# Reworking a Minibinder Against a Gamma Carbonic Anhydrase

The target is a gamma carbonic anhydrase family protein from Planctomycetota.

Target sequence: MRKIGLVYLAENVVVTGDTRLDAGVNLWFGTVIRGDLATIHLAENVNIQDGCVLHTDFDVSLTLEPGVVVGHSAVIHGTRIGAGSLIAMGARVLSGVELGEECIVAAGAVVPEGKRFPPRSMIMGIPGKVVREVREEEIARVRMINQRYRELAQRYVDGEMAWPYGKPST

Starting binder sequence: MTAEEFLDSLSDKEIIAYAKELAEKTDDKDFKRSLLRILDYQKEKNDEEQAAEQLKNVMLFYFEEKAKQ

Predicted structure:
């Protein structure tokens, strides 16, 4: 894990094109972000866990608002993810999707193209459907996960994490 | 007629009207807020089709959860 300015990058991340990373953004191992068809903006403290893919359609920018958490192996292809939202592990957010603040996309869900969701939508299944409002304790858990990942990223930078089989080769 | 069959028989405007009625009558605060957030958000977006779709999904989930009790 390297710290570049105010952002954290795992050794094997790929970041290309017009991709803008704000303070506290942390990108984990094997993640690919391609801002080569439009701008991708990750706002303050956005957490992108291992093996994620962020891309866009032509001329359709992607924004992840502050404090968004993207779980392991998620795929995000558009367009706006509202502040404090969770895209849980293995979820797919397709082109043209807009999520309000503090939404949760459940693990493995596939959110269909062009759908727009109000703040605090709990979205589940294939196809992803809003089923209820997100609860306060769920929002608090997402904030706690975000904070713990920022702390863990700093521990990697500080040399507090072992690499018993060496760091990945370039 | 199942709840899903009933709701599938309604137009988008009728689903929206029915959801407004349920929001006024329900004593379930979480269900009420779910309906009201969708109504307000999709009205602001002027998107009657997505409003009806999302309201239907929330109502069906709620009815199915209640049927288990």
């Amino acid at each position: 894990m390297r710290k570049i300015g105010l952002v954290y990058l795992a050794e094997n991340v790929v970041v290309t094109g017009d991709t803008r990373l704000d303070a506290g953004v942390n990108l984990w191992f094997g993640t690919v972000i391609r801002g080569d068809l439009a701008t991708i903006h990750l706002a303050e403290n956005v957490n992108i866990q291992d093996g994620c893919v962020l891309h866009t359609d032509f001329d359709v920018s992607l924004t992840l608002e502050p404090g968004v958490v993207v779980g392991h192996s998620a795929v995000i292809h558009g367009t706006r993810i509202g502040a404090g939202s969770l895209i849980a592990m293995g979820a797919r957010v397709l082109s043209g999707v807009e999520l309000g603040e503090e939404c949760i996309v459940a693990a493995g869900a596939v959110v269909p193209e062009g759908k727009r969701f109000p703040p605090r939508s709990m979205i589940m299944g294939i196809p992803g459907k809003v089923v209820r409002e997100v609860r306060e304790e769920e929002i608090a858990r997402v904030r706690m996960i975000n904070q713990r990942y920022r702390e863990l990223a700093q521990r990697y930078v500080d040399g507090e994490m072992a690499w018993p089989y060496g760091k990945p080769s370039t | 007629m199942t709840a899903e069959e009933f709701l599938d028989s309604l137009s988008d405007k009728e689903i929206i009207a029915y959801a407004k009625e349920l929001a006024e009558k329900t004593d379930d605060k979480d269900f009420k807020r779910s309906l009201l957030r969708i109504l307000d958000y999709q009205k602001e977006k002027n998107d009657e089709e997505q409003a009806a779709e999302q309201l239907k999904n929330v109502m069906l989930f709620y009815f199915e959860e209640k049927a288990k009790q």

No laboratory binding data stand behind this account; every structure and every effect in it is computed.

## Binder Q50 and R33, facing target K115 and E133

The first variant carried Q50->E, on helix 4 of the binder. There was reason to expect that this swap made binding to the target weaker than in the starting design, the first incumbent. Q50 had hydrogen-bonded through its side chain to the backbone of target G114 and R116 while lying against target K115. E50 formed a salt bridge with K115 instead, and both backbone hydrogen bonds disappeared. Binder Q42 also lost its hydrogen bond to the R116 backbone, although binder D30 gained a salt bridge with target R135. A plausible reading is that the new charge pairing did not repay the lost hydrogen bonds. The incumbent stayed.

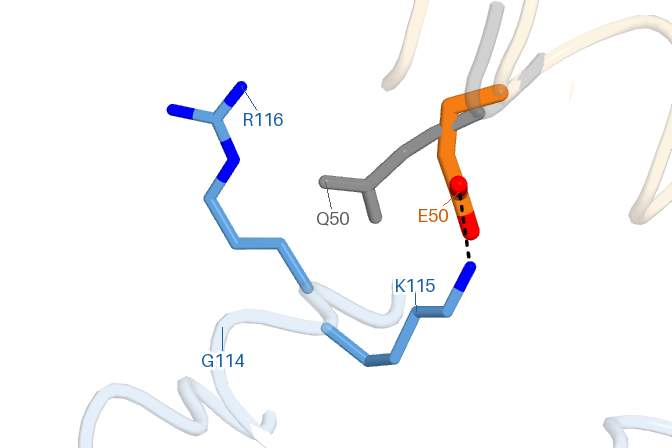
Close-up of Q50->E with target residues G114, K115 and R116; the old side chain is gray, the new one orange and the target blue. The close-ups each come from a single predicted structure, whose polar contacts are dashed; a bond that most other predictions lack is treated as absent in the text.

The next variant carried R33->K, on helix 3. Relative to the incumbent, the swap was predicted to be about neutral for binding. R33 had packed against target E133 and formed a salt bridge with it; K33 kept the packing but not the salt bridge. Nearby, binder S34 lost its hydrogen bond to the E133 backbone, and binder D30 no longer sat close to that like-charged residue. The near-tie suggests that the R33 salt bridge contributed little. With no clear gain, the incumbent was kept.

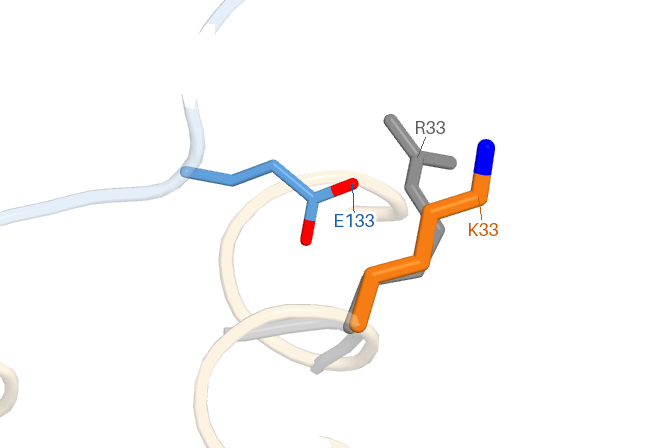
Close-up of R33->K beside target residue E133.

## Binder S34, R37 and F61, along target R132 and E133

Two helix 3 swaps came together next, S34->A and R37->I. Against the target, this variant was predicted to perform far worse than the incumbent. S34 had hydrogen-bonded to the backbone of target E133, and R37 had packed on E133 and paired with its charge, while also lying near like-charged target R120. The model could not place the altered binder with confidence, so its new contacts cannot be read. Neither alanine nor isoleucine has a polar side-chain group to replace those interactions, which may explain the drop, but the pair does not show which swap mattered more. The incumbent remained.

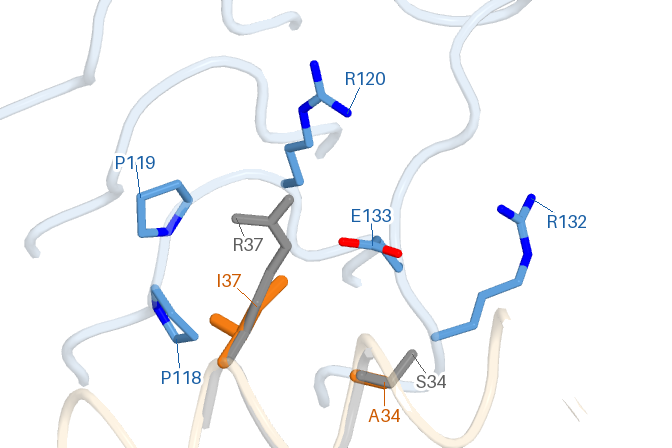
Close-up of S34->A and R37->I, laid onto the earlier design's pose, with target residues P118, P119, R120, R132 and E133.

A second pair, Q50->H and F61->I, fell on helix 4. With both on the binder, predicted binding went far down against the incumbent. Q50 held the backbone hydrogen bonds to target G114 and R116, and F61 packed on target V131 and R132. Again the prediction gave no reliable placement. Isoleucine lacks phenylalanine's aromatic ring, so lost packing at 61 is one possible cause, but the change at 50 cannot be separated from it. The variant was set aside.

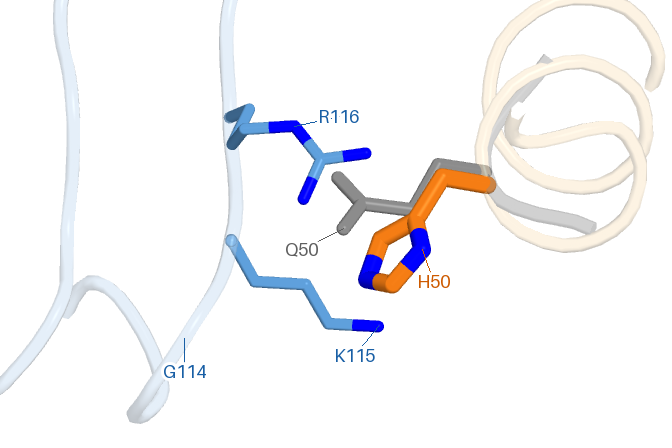
Close-up of Q50->H with target residues G114, K115 and R116.

## Binder Y41, against the target's R116 to P119 loop

The following variant carried Y41->R, on helix 3. A binder edited this way was predicted to bind the target far less strongly than the incumbent. Y41 had packed across target R116, F117, P118 and P119, a mostly nonpolar stretch of loop. No trustworthy pose emerged for R41. The swap removed an aromatic ring and placed a positive charge near target R116, and either effect could plausibly have hurt. The incumbent held.

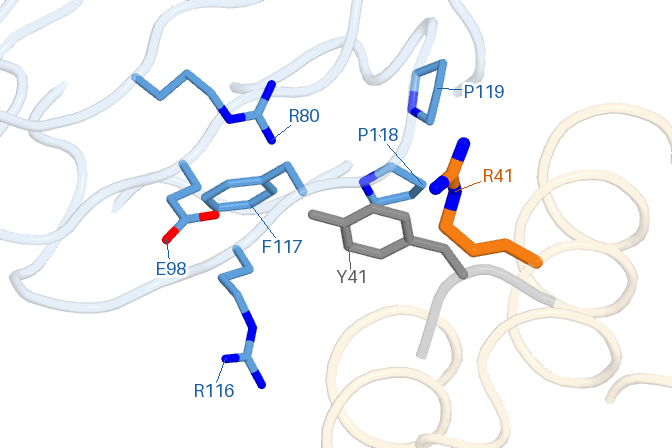
Close-up of Y41->R with target residues R80, E98, R116, F117, P118 and P119.

The same position was then changed by Y41->I. There was reason to expect far weaker binding from this swap too. The same four-residue packing was at stake, and the modelled placement was once more too uncertain to interpret. Isoleucine is nonpolar and uncharged, so charge repulsion cannot account for this result; the shared loss of the aromatic ring is the simpler inference for both variants. Y41 was retained.

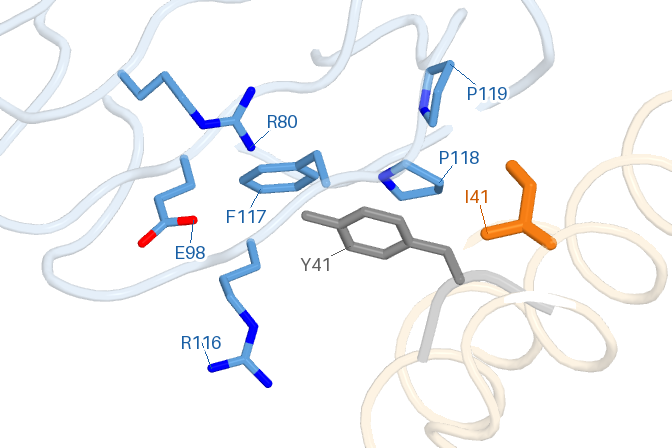
Close-up of Y41->I with target residues R80, E98, R116, F117, P118 and P119.

## Binder R37, Q50 and E53, between target E133 and K115

The next variant joined R37->E on helix 3 to Q50->Y on helix 4. Relative to the incumbent, the pair was predicted to be strongly detrimental to binding. R37 had formed a salt bridge with target E133, and Q50 had supplied its two hydrogen bonds to the target backbone. No dependable new contacts could be read. An acid at 37 would be expected to repel E133, though Q50->Y may have contributed just as much. Both swaps were dropped.

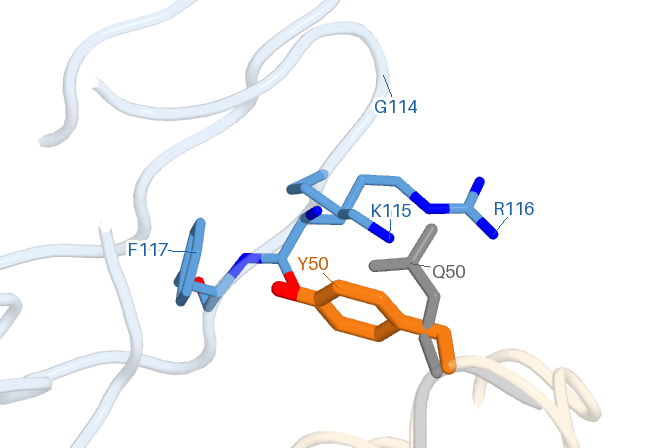
Close-up of Q50->Y, laid onto the earlier design's pose, with target residues G114, K115, R116 and F117.

Another pair followed, R37->K with E53->A on helix 4. Against the target, this variant was predicted to perform far worse than the incumbent. E53 had formed a salt bridge with target K115, while R37 served E133 as before. The altered complex could not be modelled confidently. Lysine preserves the positive charge at 37 but alanine removes the negative one at 53, so losing the K115 pairing is a reasonable suspect, though not an isolated one. The incumbent was unchanged.

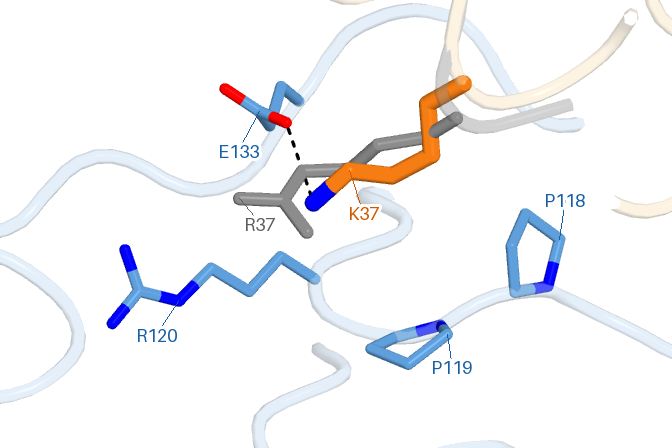
Close-up of R37->K with target residues P118, P119, R120 and E133.

## Binder Q54 and S34, around target V130

The next variant carried Q54->D, on helix 4. With this swap on the binder, predicted binding went down against the incumbent. Q54 had hydrogen-bonded to the backbone of target R116 and packed on target F117 and V130; D54 kept only the V130 packing. Elsewhere, Q42 lost its hydrogen bond to the R116 backbone and Q50 lost its bond to G114, while D30 gained a salt bridge with target R135 and S34 packed on target R132. Aspartate is shorter than glutamine, which may be why it no longer reached its former partners. The incumbent stayed.

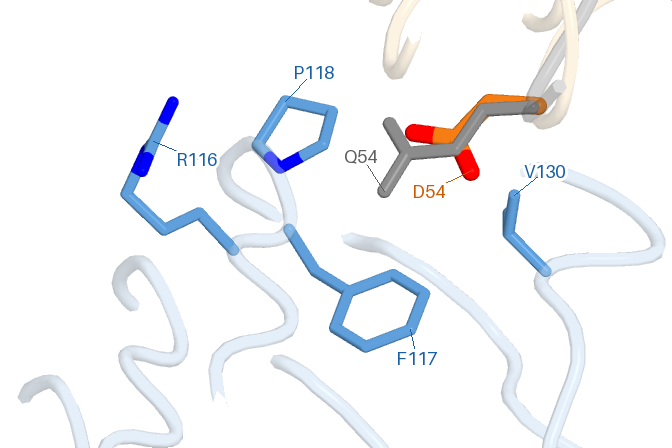
Close-up of Q54->D with target residues R116, F117, P118 and V130.

The variant after it carried S34->Y, on helix 3. A binder edited this way was predicted to bind the target far more strongly than the incumbent. S34 had made one hydrogen bond, to the backbone of E133. Y34 gave that up, but hydrogen-bonded to target S121 and packed on target V130, R132 and E133. Binder R37 also packed on P118 and P119, hydrogen-bonded to the P119 backbone and no longer crowded like-charged R120. The gain probably reflects the larger contact surface of tyrosine. This variant became the incumbent, and Y34 was carried forward.

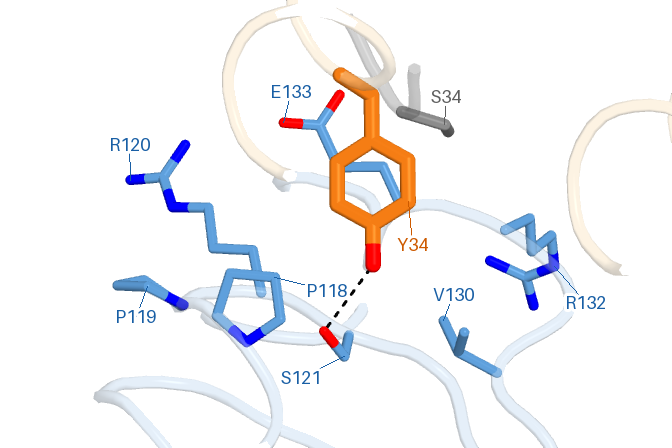
Close-up of S34->Y with target residues P118, P119, R120, S121, V130, R132 and E133.

## Binder F61, Y34 and Q54, across target V130 to E133

On the new incumbent, the next variant carried F61->M, on helix 4. There was reason to expect that this swap made binding weaker. F61 had packed on target V131 and R132; M61 kept V131 but lost R132. Methionine is nonpolar but has no ring, which may explain its narrower contact. F61 was kept.

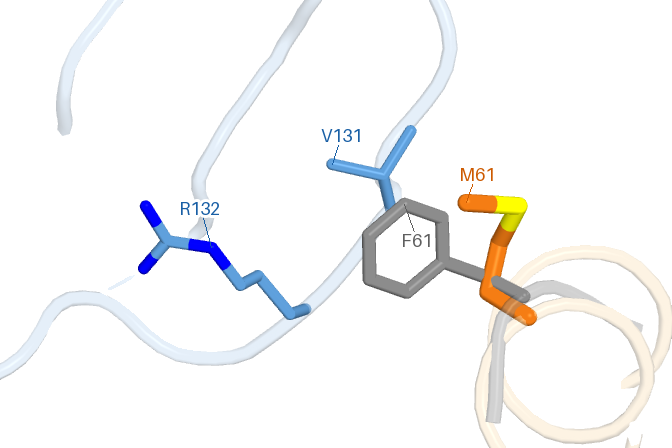
Close-up of F61->M with target residues V131 and R132.

Y34->S and Q54->N were then made together. Relative to the incumbent, the pair was predicted to be detrimental to binding. S34 regained its hydrogen bond to the E133 backbone and touched R132, but the contacts with S121 and V130 were gone. N54 kept its hydrogen bond to the R116 backbone and its V130 packing, but lost F117. R37 lost its hydrogen bond to the P119 backbone and again lay near R120. Both new side chains are smaller, so reduced packing is a likely cause, without showing how much each contributed. Y34 and Q54 remained.

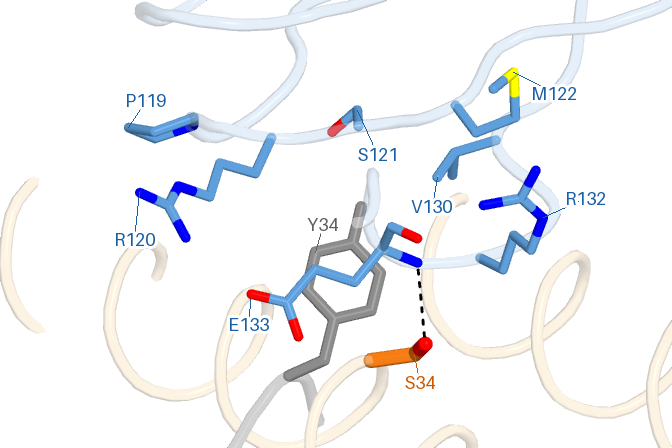
Close-up of Y34->S with target residues P119, R120, S121, M122, V130, R132 and E133.

## Binder Q50, Y41 and R33, from target G114 to E133

The next variant returned to helix 4 with Q50->D. Against the target, it was predicted to perform far worse than the incumbent. D50 formed a salt bridge with K115, as E50 had, but lost the hydrogen bonds to the G114 and R116 backbone. The inference from Q50->E applies here too: charge pairing seems a poor substitute for those bonds. Q50 stayed.

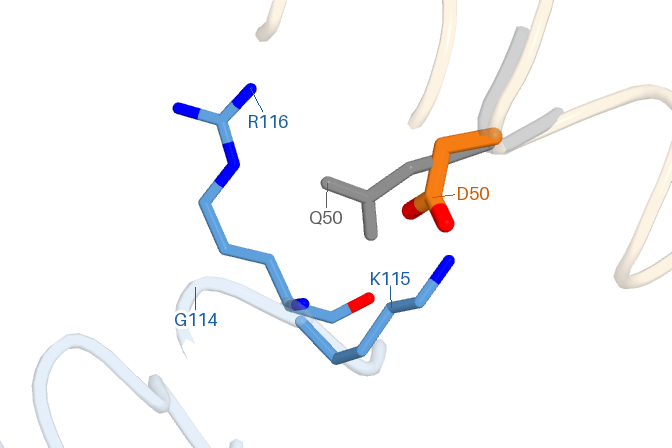
Close-up of Q50->D with target residues G114, K115 and R116.

R33->M and Y41->R were tried together on helix 3. With both on the binder, predicted binding went far down against the incumbent. R33 had held a salt bridge with E133, and Y41 had packed on R116, F117 and P118. No confident arrangement was found for the replacements. Y41->R had fared just as badly alone in the earlier background, so it may account for much of the loss; the share due to M33 is unknown. The incumbent stood.

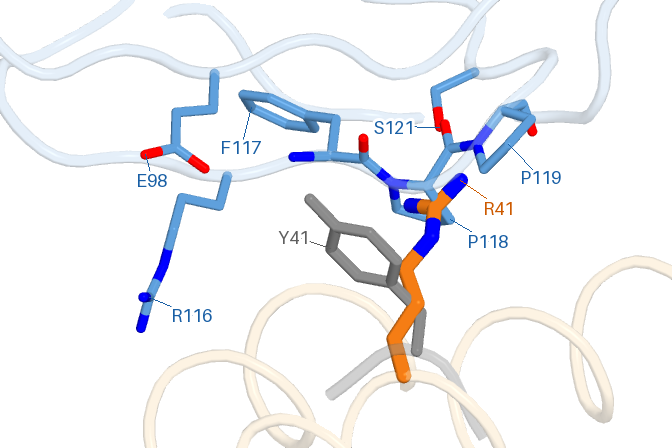
Close-up of Y41->R, laid onto the earlier design's pose, with target residues E98, R116, F117, P118, P119 and S121.

The next variant paired R33->T with Y34->F. A binder edited this way was predicted to bind the target more strongly than the incumbent. T33 made no steady contact with the target, so the R33 salt bridge was lost. F34 gave up the hydrogen bond to S121 but packed on R120, S121, V130, R132 and E133. Broader aromatic packing may explain the gain, although the two swaps were not separated. Both were carried forward in the new incumbent.

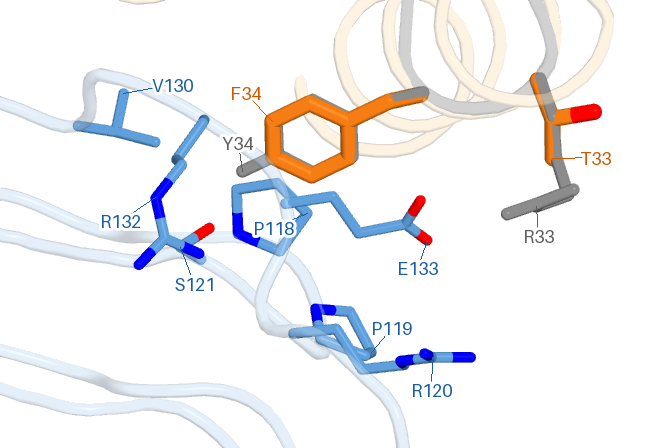
Close-up of R33->T and Y34->F with target residues P118, P119, R120, S121, V130, R132 and E133.

## Binder K45, between target E98 and R116

Another variant carried K45->E, near the end of helix 3. There was reason to expect that this swap made binding weaker. K45 had formed a salt bridge with target E98 and packed on target R116. E45 kept the R116 packing and gained a salt bridge there, but lost the one with E98. Placing an acid near E98 probably cost more than the new pairing returned. K45 was kept.

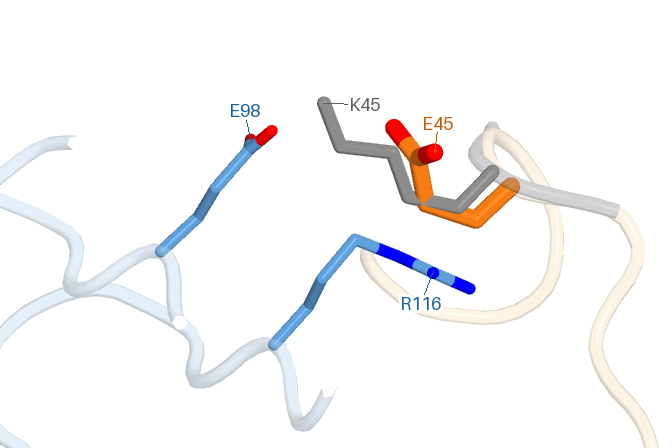
Close-up of K45->E with target residues E98 and R116.

The overall best was therefore the design carrying R33->T and S34->F relative to the start, predicted to bind far more strongly than the starting design.

Final binder sequence: MTAEEFLDSLSDKEIIAYAKELAEKTDDKDFKTFLLRILDYQKEKNDEEQAAEQLKNVMLFYFEEKAKQ

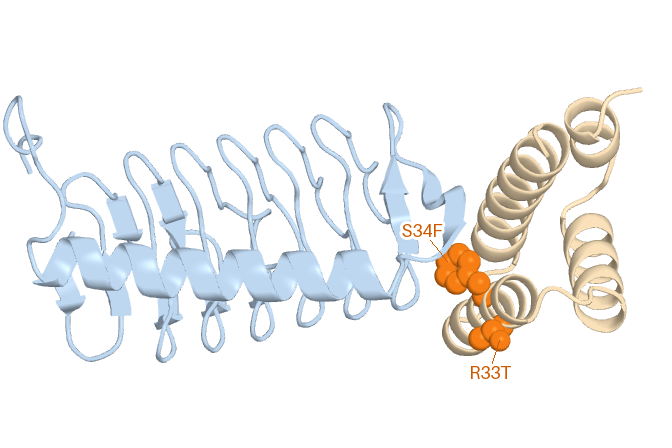
The whole final complex, with the target pale blue, the binder pale orange and the side chains that differ from the start shown as orange spheres.

## What this target wants from a binder

The predictions favor a large aromatic side chain at binder position 34, over target V130, R132 and E133. Tyrosine alone far outperformed serine, and phenylalanine did better still, though it arrived with T33. They also favor tyrosine at 41 against the R116 to P119 loop, where arginine and isoleucine each failed badly, and phenylalanine at 61, where methionine lost ground.

Positions 50 and 54 appear to need a neutral side chain that can hydrogen-bond to the target backbone. Glutamine served at both, and acids are best avoided there, even at 50, where they pair with K115. Position 45 favors a positive charge facing E98.

R37 and E53 appear to matter through their pairings with target E133 and K115, but they were changed only alongside other residues, so that advice is tentative. Position 33 looks more tolerant: lysine was about neutral, and threonine was part of the best design. Q42, D47, N57 and V58 also touch the target in the final model, but none was varied, so keeping them is simply the cautious choice.